# A nanobody against a calcineurin-like phosphoesterase

The target is a calcineurin-like phosphoesterase domain-containing protein from the TACK group: MVGLKVLALSDIHRSVYMVKKALEFAAANALEVVTCSGDFQSLEAIKVLSGFKGKVFAVPGNMDGGEELEALEEAGVSLHGKVAEHGGFLFAGAGALNFKWALQAVTSQLNNIEPNKFVFITHYPPKDSKVDVAFNLAHVGSSSVREFIESYRPAVCLCGHIHEARGVDWLGETLLVNPGPLARGYAAIVDVAKRQAELIEVGTLE

The starting binder is a nanobody: DVQLQASGGGSVQAGGSLRLSCVASQNIFALALMGWYRQVPGSQRERVALIQFDYKDYAGSVEGRFTISRDNAKNSIYLQMNNLKPEDSAVYYCRAIGFNQYWGQGTQVTVSS

This is the structural model for those sequences.
């Protein structure tokens, strides 16, 4: 099966260096799409990410503000509240800034969803999964993200936010991926059609 | 071929109010990031306020005094400027960032002591 492999990033936390390492990794491994689930906190990190020669899709995290949102939109890489097609795959995104309305905007644009070819990119993980468990063992994810996944059944949900919940889980037939913080060198390679993820470290694999 | 037309500038005493309007020639506002910027001669344009959906963001110098809003049916955004200060004097520009980027013509705001 010819599929799409994505380098999934999240929780940049100002690490321009690790964004550069991630893009070098993507190029060296012929990964055409890079995603970021937010928490950039750096306009330079956004600029560097946006310079990737393949396709970039990003949403803002809860630590991002108006400056980061503006930069993502100016660079044409923002998927916040939007649906886009790339390479026969559907991508939709809802970041943390005004999350409820961004998610509603996404649902208003969705139609004709093909199984195995739909990727949802968000910052908050779905509630009650392995990817939303905080150190205190509480489930701190989003009920709205969970309900969206249950209704629209993307092949893959790429999230972030909960650093200690780096990992993979399932919600129905949807693969959930929290790649962990790129600030620590963590990322994931995701084969969308096969619903498979490989957790990797980009800072140690050069 | 989208045009943004800003209006509502003028002269006012410190402590006064003005309301700026920006209308688009086409319906581009539903998903666009919209904003107001200002420029004093010899300086870079600075962001004043942003709006996308109902998310709003303000520069620290105007927070609490300025309010951005939108009316999608009129293809318009507004900036309500209250308790104006002399340092708010500038040319104000509206901007839309969607698939393309658009700037409006400036409207002058002058606040006297």
């Amino acid at each position: 099966m010819v599929g799409l492999k994505v380098l999934a990033l999240s929780d940049i936390h100002r690490s321009v260096y690790m964004v550069k390492k991630a893009l070098e990794f993507a190029a060296a491994n012929a990964l055409e799409v890079v995603t970021c689930s937010g928490d950039f906190q750096s306009l330079e990190a956004i600029k560097v990410l946006s310079g990737f020669k393949g396709k970039v899709f990003a949403v803002p995290g809860n630590m991002d503000g108006g400056e980061e949102l503006e930069a993502l939109e100016e660079a044409g890489v923002s998927l916040h509240g939007k649906v886009a097609e790339h390479g026969g795959f559907l991508f939709a995104g809802a970041g943390a800034l005004n999350f409820k309305w961004a998610l509603q905007a996404v649902t208003s644009q969705l139609n004709n969803i093909e199984p195995n070819k739909f990727v949802f990119i968000t910052h908050y993980p779905p509630k009650d999964s392995k990817v939303d468990v905080a150190f205190n063992l509480a489930h701190v994810g989003s009920s709205s993200v969970r309900e969206f996944i249950e209704s629209y059944r993307p092949a893959v949900c790429l999230c972030g936010h909960i650093h200690e919940a780096r990992g993979v889980d399932w919600l129905g037939e949807t693969l959930l991926v929290n790649p962990g913080p790129l600030a620590r060198g963590y990322a994931a390679i995701v084969d969308v059609a096969k619903r498979q993820a490989e957790l990797i470290e980009v800072g140690t694999l050069e | 071929d989208v045009q943004l037309q800003a209006s509502g500038g003028g002269s006012v005493q410190a402590g006064g109010s003005l309301r700026l309007s920006c209308v688009a020639s086409q319906n581009i506002f539903a998903l666009a990031l919209m904003g107001w910027y200002r420029q004093v001669p010899g300086s870079q344009r600075e962001r004043v306020a942003l709006i996308q959906f109902d998310y709003k963001d303000y520069a620290g110098s105007v927070e609490g005094r300025f309010t951005i809003s939108r009316d999608n049916a009129k293809n318009s955004i507004y900036l309500q400027m209250n308790n104006l200060k002399p340092e708010d004097s500038a040319v104000y520009y509206c901007r839309a960032i969607g698939f393309n980027q658009y700037w409006g013509q400036g409207t002058q705001v002058t606040v006297s002591s």

The site spans an acidic helix (Gly66 to Glu74), Lys82 on a strand, loop residues Leu97 and Asn98, and a helix bearing Trp101 and Ala105. Numbering runs sequentially along each chain, without an antibody scheme. All structures and outcomes here are computed, not measured.

## The Trp101 surface and the acidic helix

Problem. Would you keep or drop the mutant with Phe53Tyr and Ile97Leu?

Solution. Keep it; predicted binding improves, and it becomes the best design so far. In CDR2, Tyr53 trades contacts with the target's Gly81, Ala102 and Ala105 for Trp101. In CDR3, Leu97 lies against the target's Glu73 and Glu74, as isoleucine did. Aromatic packing may help, but neither substitution is tested alone.

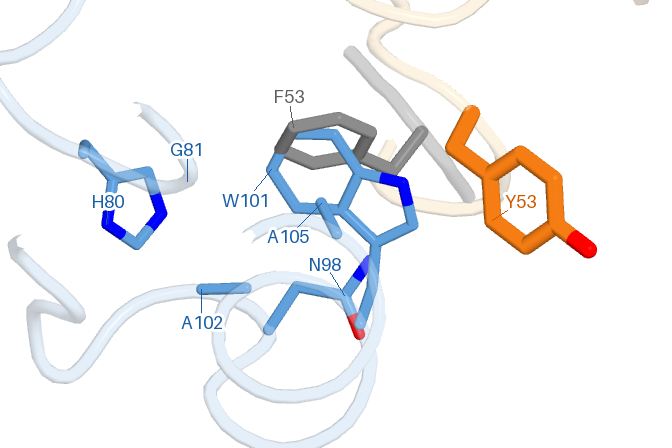
Phe53Tyr near the target's Trp101, Ala102 and Ala105, with the old side chain gray, the new one orange and target residues blue. Here and below, any dashes link polar atoms that lie close in one sampled model; a bond that most other predictions lack is treated as absent in the text.

Problem. With Leu33Phe, Gln52Leu and Asp57Glu, would the complex be more or less stable?

Solution. Much less stable, by prediction. Previously, Leu33 in CDR1 met the target's Leu69, Glu70 and Glu73, while Gln52 and Asp57 in CDR2 met its Trp101 and Gly66. The mutant has no reliable placement, so the cause is unclear.

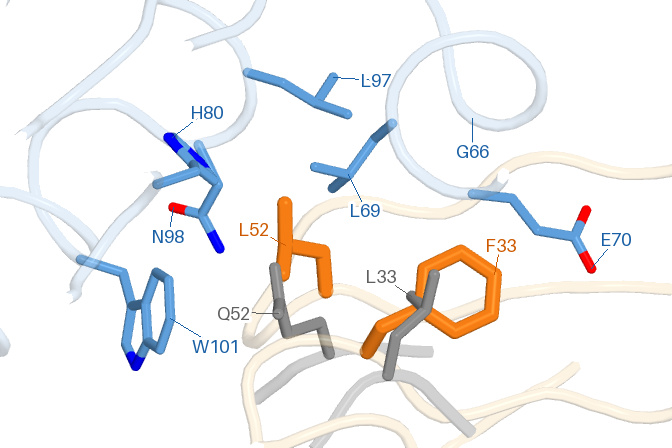
Gln52Leu and Leu33Phe with the target's Leu69, Glu70 and Trp101.

Problem. Does the Leu33Phe mutant bind more tightly than the best design so far?

Solution. No, it is predicted to bind far less tightly. Exchanging leucine for an aromatic ring beside the acidic helix is enough, in this background, to leave the docking uncertain. No dependable contacts show why.

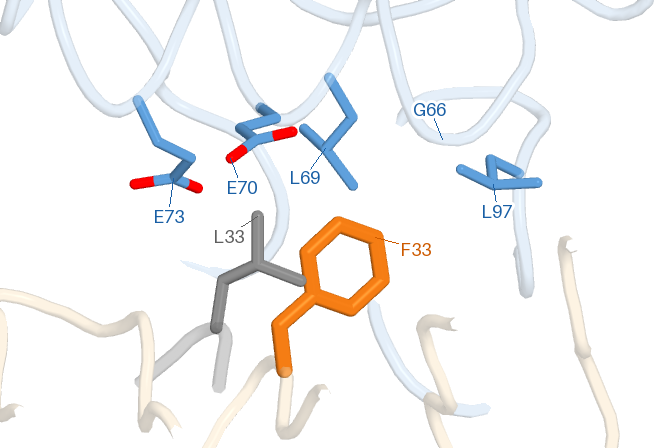
Leu33Phe beside the target's Leu69, Glu70 and Glu73.

## CDR2 and the region around Gly66

Problem. Does Tyr55Glu leave binding better or worse?

Solution. Far worse, as modelled, with no trustworthy pose. Tyr55 hydrogen-bonded to the target's Gly66 backbone and rested against its Leu69, Leu97 and Asn98. Glutamate probably suits this spot poorly, burying charge against leucines near an already acidic helix.

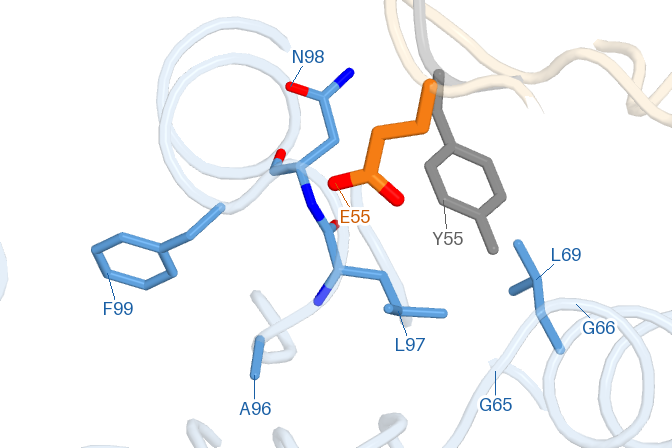
Tyr55Glu, laid onto the earlier design's pose, near the target's Gly66, Leu69, Leu97 and Asn98.

Problem. Would you keep or drop Leu33Phe combined with Asp57Glu?

Solution. Drop it; predicted binding suffers greatly. The old residues touched the acidic helix, and the new ones cannot be placed with confidence. Lengthening the binder's acid at 57 does not rescue Leu33Phe.

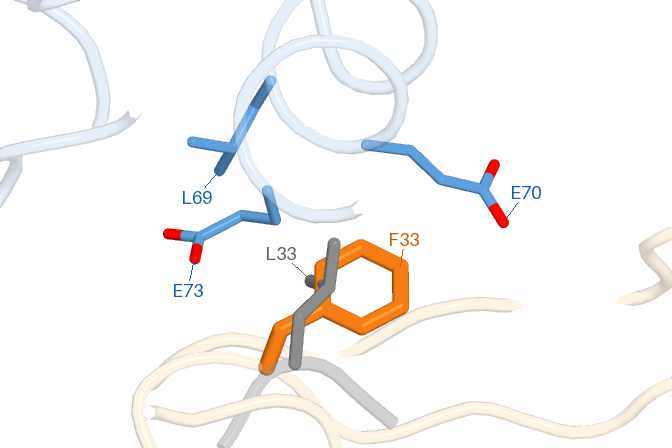
Leu33Phe with the target's Leu69, Glu70 and Glu73.

Problem. Would Ala30Gly, Leu33Phe and Gln52Leu make the complex more or less stable?

Solution. Far less stable, in the computation, and the pose is doubtful. Ala30 in CDR1 only grazed the target's Trp101. Since Leu33Phe alone does similar damage, this says little about the other substitutions.

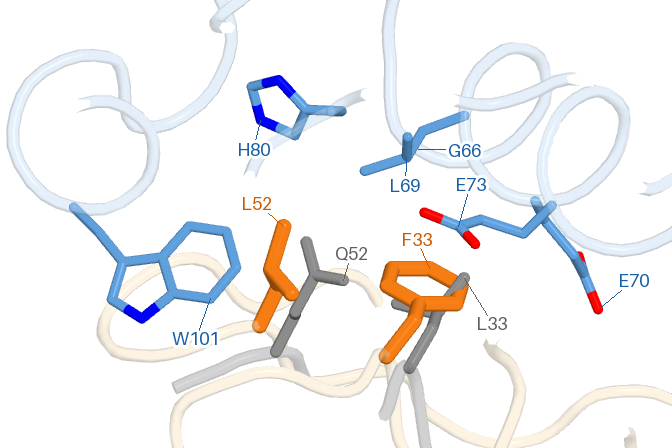
Gln52Leu and Leu33Phe near the target's Leu69, Glu70, Glu73 and Trp101.

Problem. Does the mutant with Gln52Leu, Tyr53Gly and Asp57Glu bind more tightly?

Solution. Yes, it is predicted to, and all three carry forward. Leu52 retains contact with the target's Trp101 and adds a backbone hydrogen bond to its Asn98, while Gly53 largely gives up Trp101. Glu57 hydrogen-bonds to the target's Gly66 backbone, as binder Tyr55 stops doing so. Binder Leu31 also reaches target Ala105, and binder Gly98 bonds through its backbone to target Lys82. Glycine may let CDR2 resettle and glutamate offers extra reach, but the credit cannot be divided.

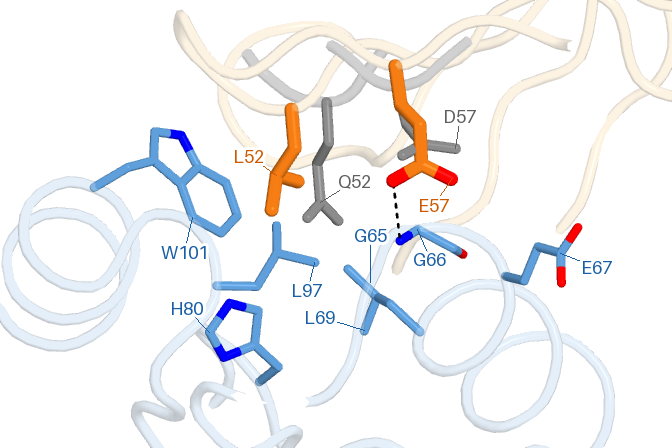
Gln52Leu and Asp57Glu with the target's Gly66, Glu67 and Trp101.

## CDR1 and the charged contacts

Problem. Do Ala30Gly and Leu33Phe now leave binding better or worse?

Solution. Worse, by prediction. Phe33 preserves leucine's contacts with the target's Leu69 and Glu70. However, Gly30 loses alanine's backbone hydrogen bond to target Trp101, and binder Leu31 leaves target Ala105. Glycine's flexibility may loosen CDR1.

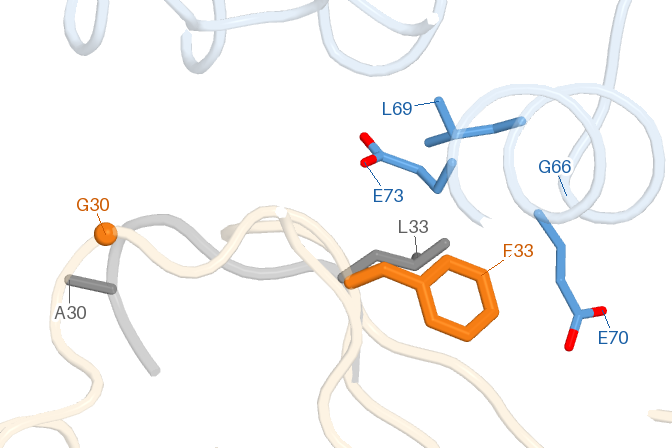
Leu33Phe and Ala30Gly, with the target's Leu69, Glu70 and Glu73.

Problem. Would you keep or drop Leu31Ile, Leu33Ile and Gly98Val?

Solution. Drop them; modelled binding falls sharply. Ile31 only brushes the target's Ala105, Ile33 shifts from its Glu70 to Glu73, and Val98 loses the bond to its Lys82. Binder Arg47 also loses its salt bridge to target Glu67. All three newcomers branch close to the backbone, which may restrict the loops.

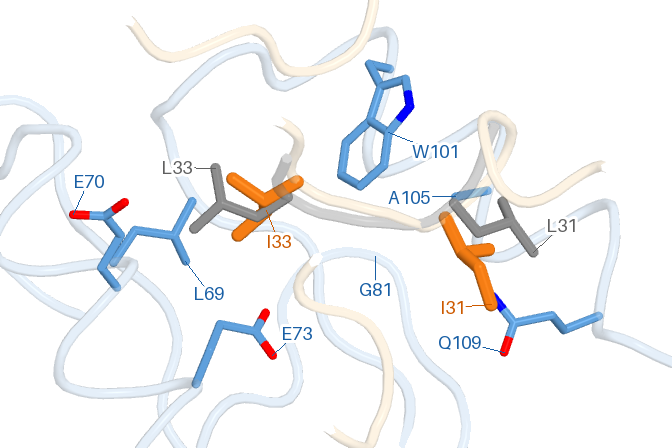
Leu33Ile and Leu31Ile near the target's Leu69, Glu73, Trp101 and Ala105.

Problem. With Asp54Ser, Arg95Tyr and Leu97Gly, would the complex be more or less stable?

Solution. Much less stable, as computed, with no dependable arrangement. Asp54 hydrogen-bonded to the target's Asn98, Arg95 formed salt bridges with its Glu70 and Glu74, and binder Leu97 touched its Glu73. Removing positive charge opposite two glutamates is a plausible cause, though not isolated.

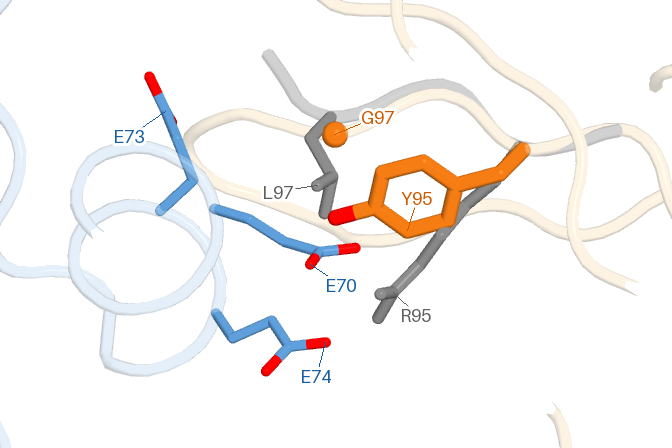
Arg95Tyr and Leu97Gly, laid onto the earlier design's pose, with the target's Glu70, Glu73 and Glu74.

Problem. Does the Leu50Ala mutant bind more tightly?

Solution. No, predicted binding is far weaker. Leu50 in CDR2 sat against the target's Gly66, whereas alanine makes no lasting contact. Binder Arg47 exchanges its salt bridge to target Glu67 for a hydrogen bond to the Gly66 backbone. Leucine probably fills space that alanine leaves empty.

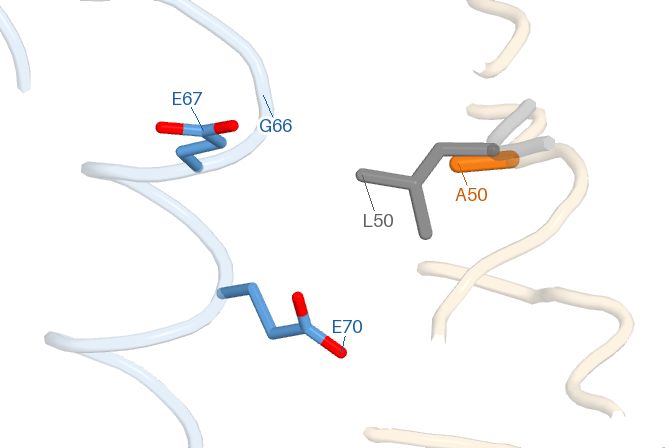
Leu50Ala near the target's Gly66, Glu67 and Glu70.

## Position 33 and the surrounding loops

Problem. Do Leu33Phe and Asn100Gly leave binding better or worse?

Solution. Better, by prediction, and both are kept. Phe33 meets the target's Leu69 and Glu70, as leucine did, and neither residue at binder position 100 holds a target contact. Binder Leu97 gains target Glu74, while Arg47 loses its bridge to target Glu67. These contacts hardly explain the gain, but phenylalanine's fate evidently depends on the accompanying substitutions.

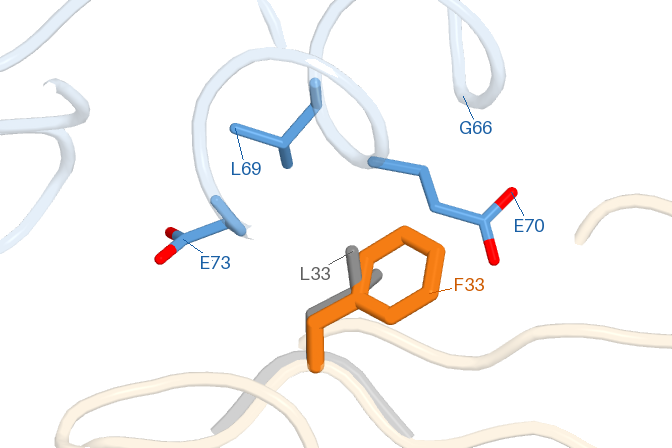
Leu33Phe beside the target's Gly66, Leu69, Glu70 and Glu73.

Problem. Would you keep or drop Phe33Tyr with Gly53Thr?

Solution. Drop them; predicted binding suffers badly. Tyr33 gains a hydrogen bond to the target's Glu70 but leaves its Leu69. Thr53, like glycine, scarcely reaches the target. Hydrogen bonds from binder Asp54 to target Asn98 and binder Gln101 to the target's Glu74 backbone disappear, probably outweighing the new one.

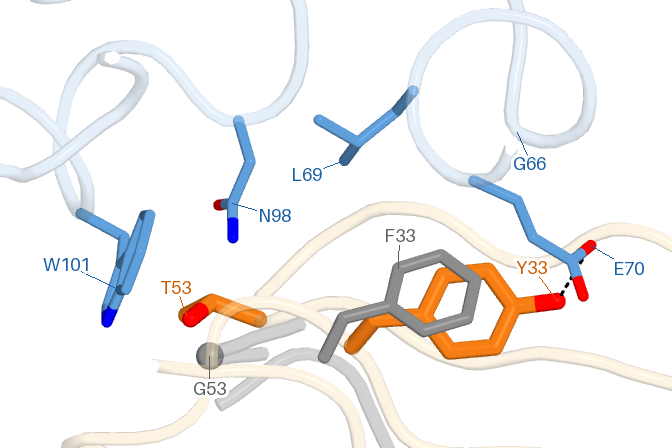
Phe33Tyr and Gly53Thr with the target's Leu69, Glu70, Asn98 and Trp101.

Problem. Would Met34Thr make the complex more or less stable?

Solution. More stable, as modelled, so it is retained. Neither residue at this CDR1 position steadily touches the target, and contacts do not explain the improvement. Threonine might alter how the loop is supported.

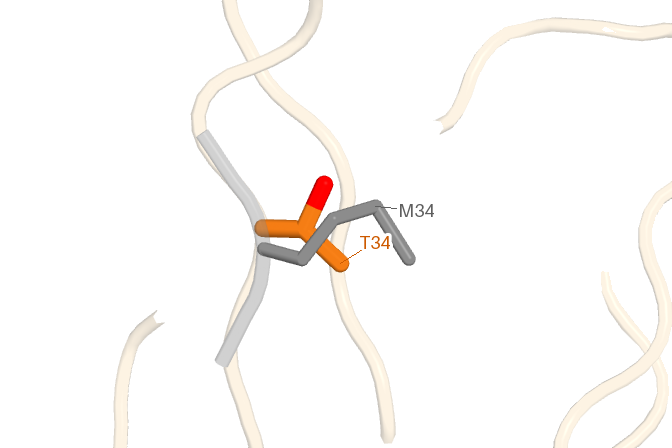
Met34Thr, with no target residue close enough to be drawn.

Problem. Does the mutant with Asp54Gln, Glu57Tyr and Leu97Tyr bind more tightly?

Solution. No, it is expected to bind far less tightly, and its placement is uncertain. Asp54 and Glu57 supplied hydrogen bonds to the target's Asn98 and Gly66, while binder Leu97 lay against its Glu73 and Glu74. Bulkier replacements may disturb that fit, but none can be singled out.

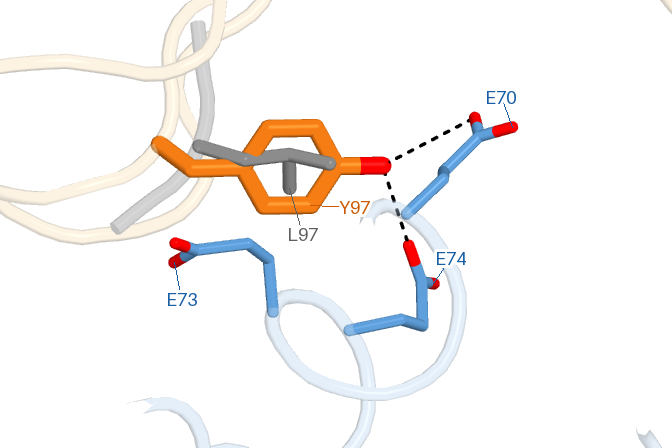
Leu97Tyr near the target's Glu70, Glu73 and Glu74.

## The whole interface

The best design overall is the Met34Thr mutant: DVQLQASGGGSVQAGGSLRLSCVASQNIFALAFTGWYRQVPGSQRERVALILGDYKEYAGSVEGRFTISRDNAKNSIYLQMNNLKPEDSAVYYCRALGFGQYWGQGTQVTVSS

It carries Leu33Phe, Met34Thr, Gln52Leu, Phe53Gly, Asp57Glu, Ile97Leu and Asn100Gly. Its predicted binding is far better than the starting binder's, and its interface is modelled with confidence.

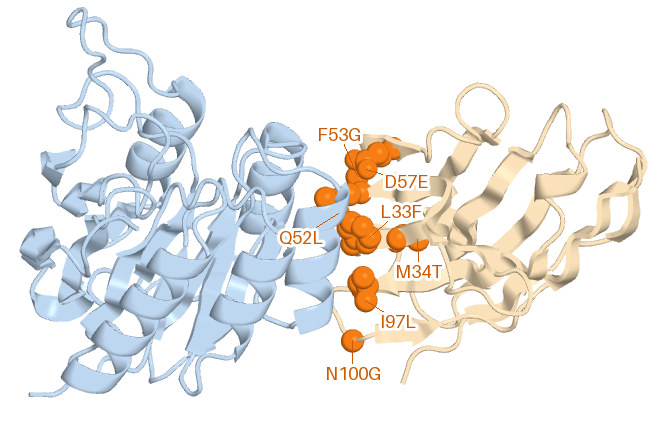
The final complex, with the target pale blue, the binder pale orange and side chains that differ from the start as orange spheres.

The predictions favor meeting the target's Glu70 and Glu74 with positive and polar partners: binder Arg47, Arg95, Tyr37 and Gln101. Nonpolar Phe33 and Leu97 cover the same helix, although Phe33 is favored only in the right background.

They also favor binder Leu52 against target Trp101, Leu31 against Ala105, and aromatic Tyr55 against the target's Leu97 and Asn98. Binder Asp54, Glu57 and the Gly98 backbone supply hydrogen bonds to target Asn98, Gly66 and Lys82. Glycines at binder positions 53 and 100 belong to favored combinations, and threonine at 34 helps on its own.

The clearest things to avoid are glutamate at binder position 55 and shrinking Leu50 to alanine. Combinations that remove Arg95, replace Asp54, put tyrosine at 33 or introduce branched residues at 31, 33 and 98 are also predicted to bind much more weakly.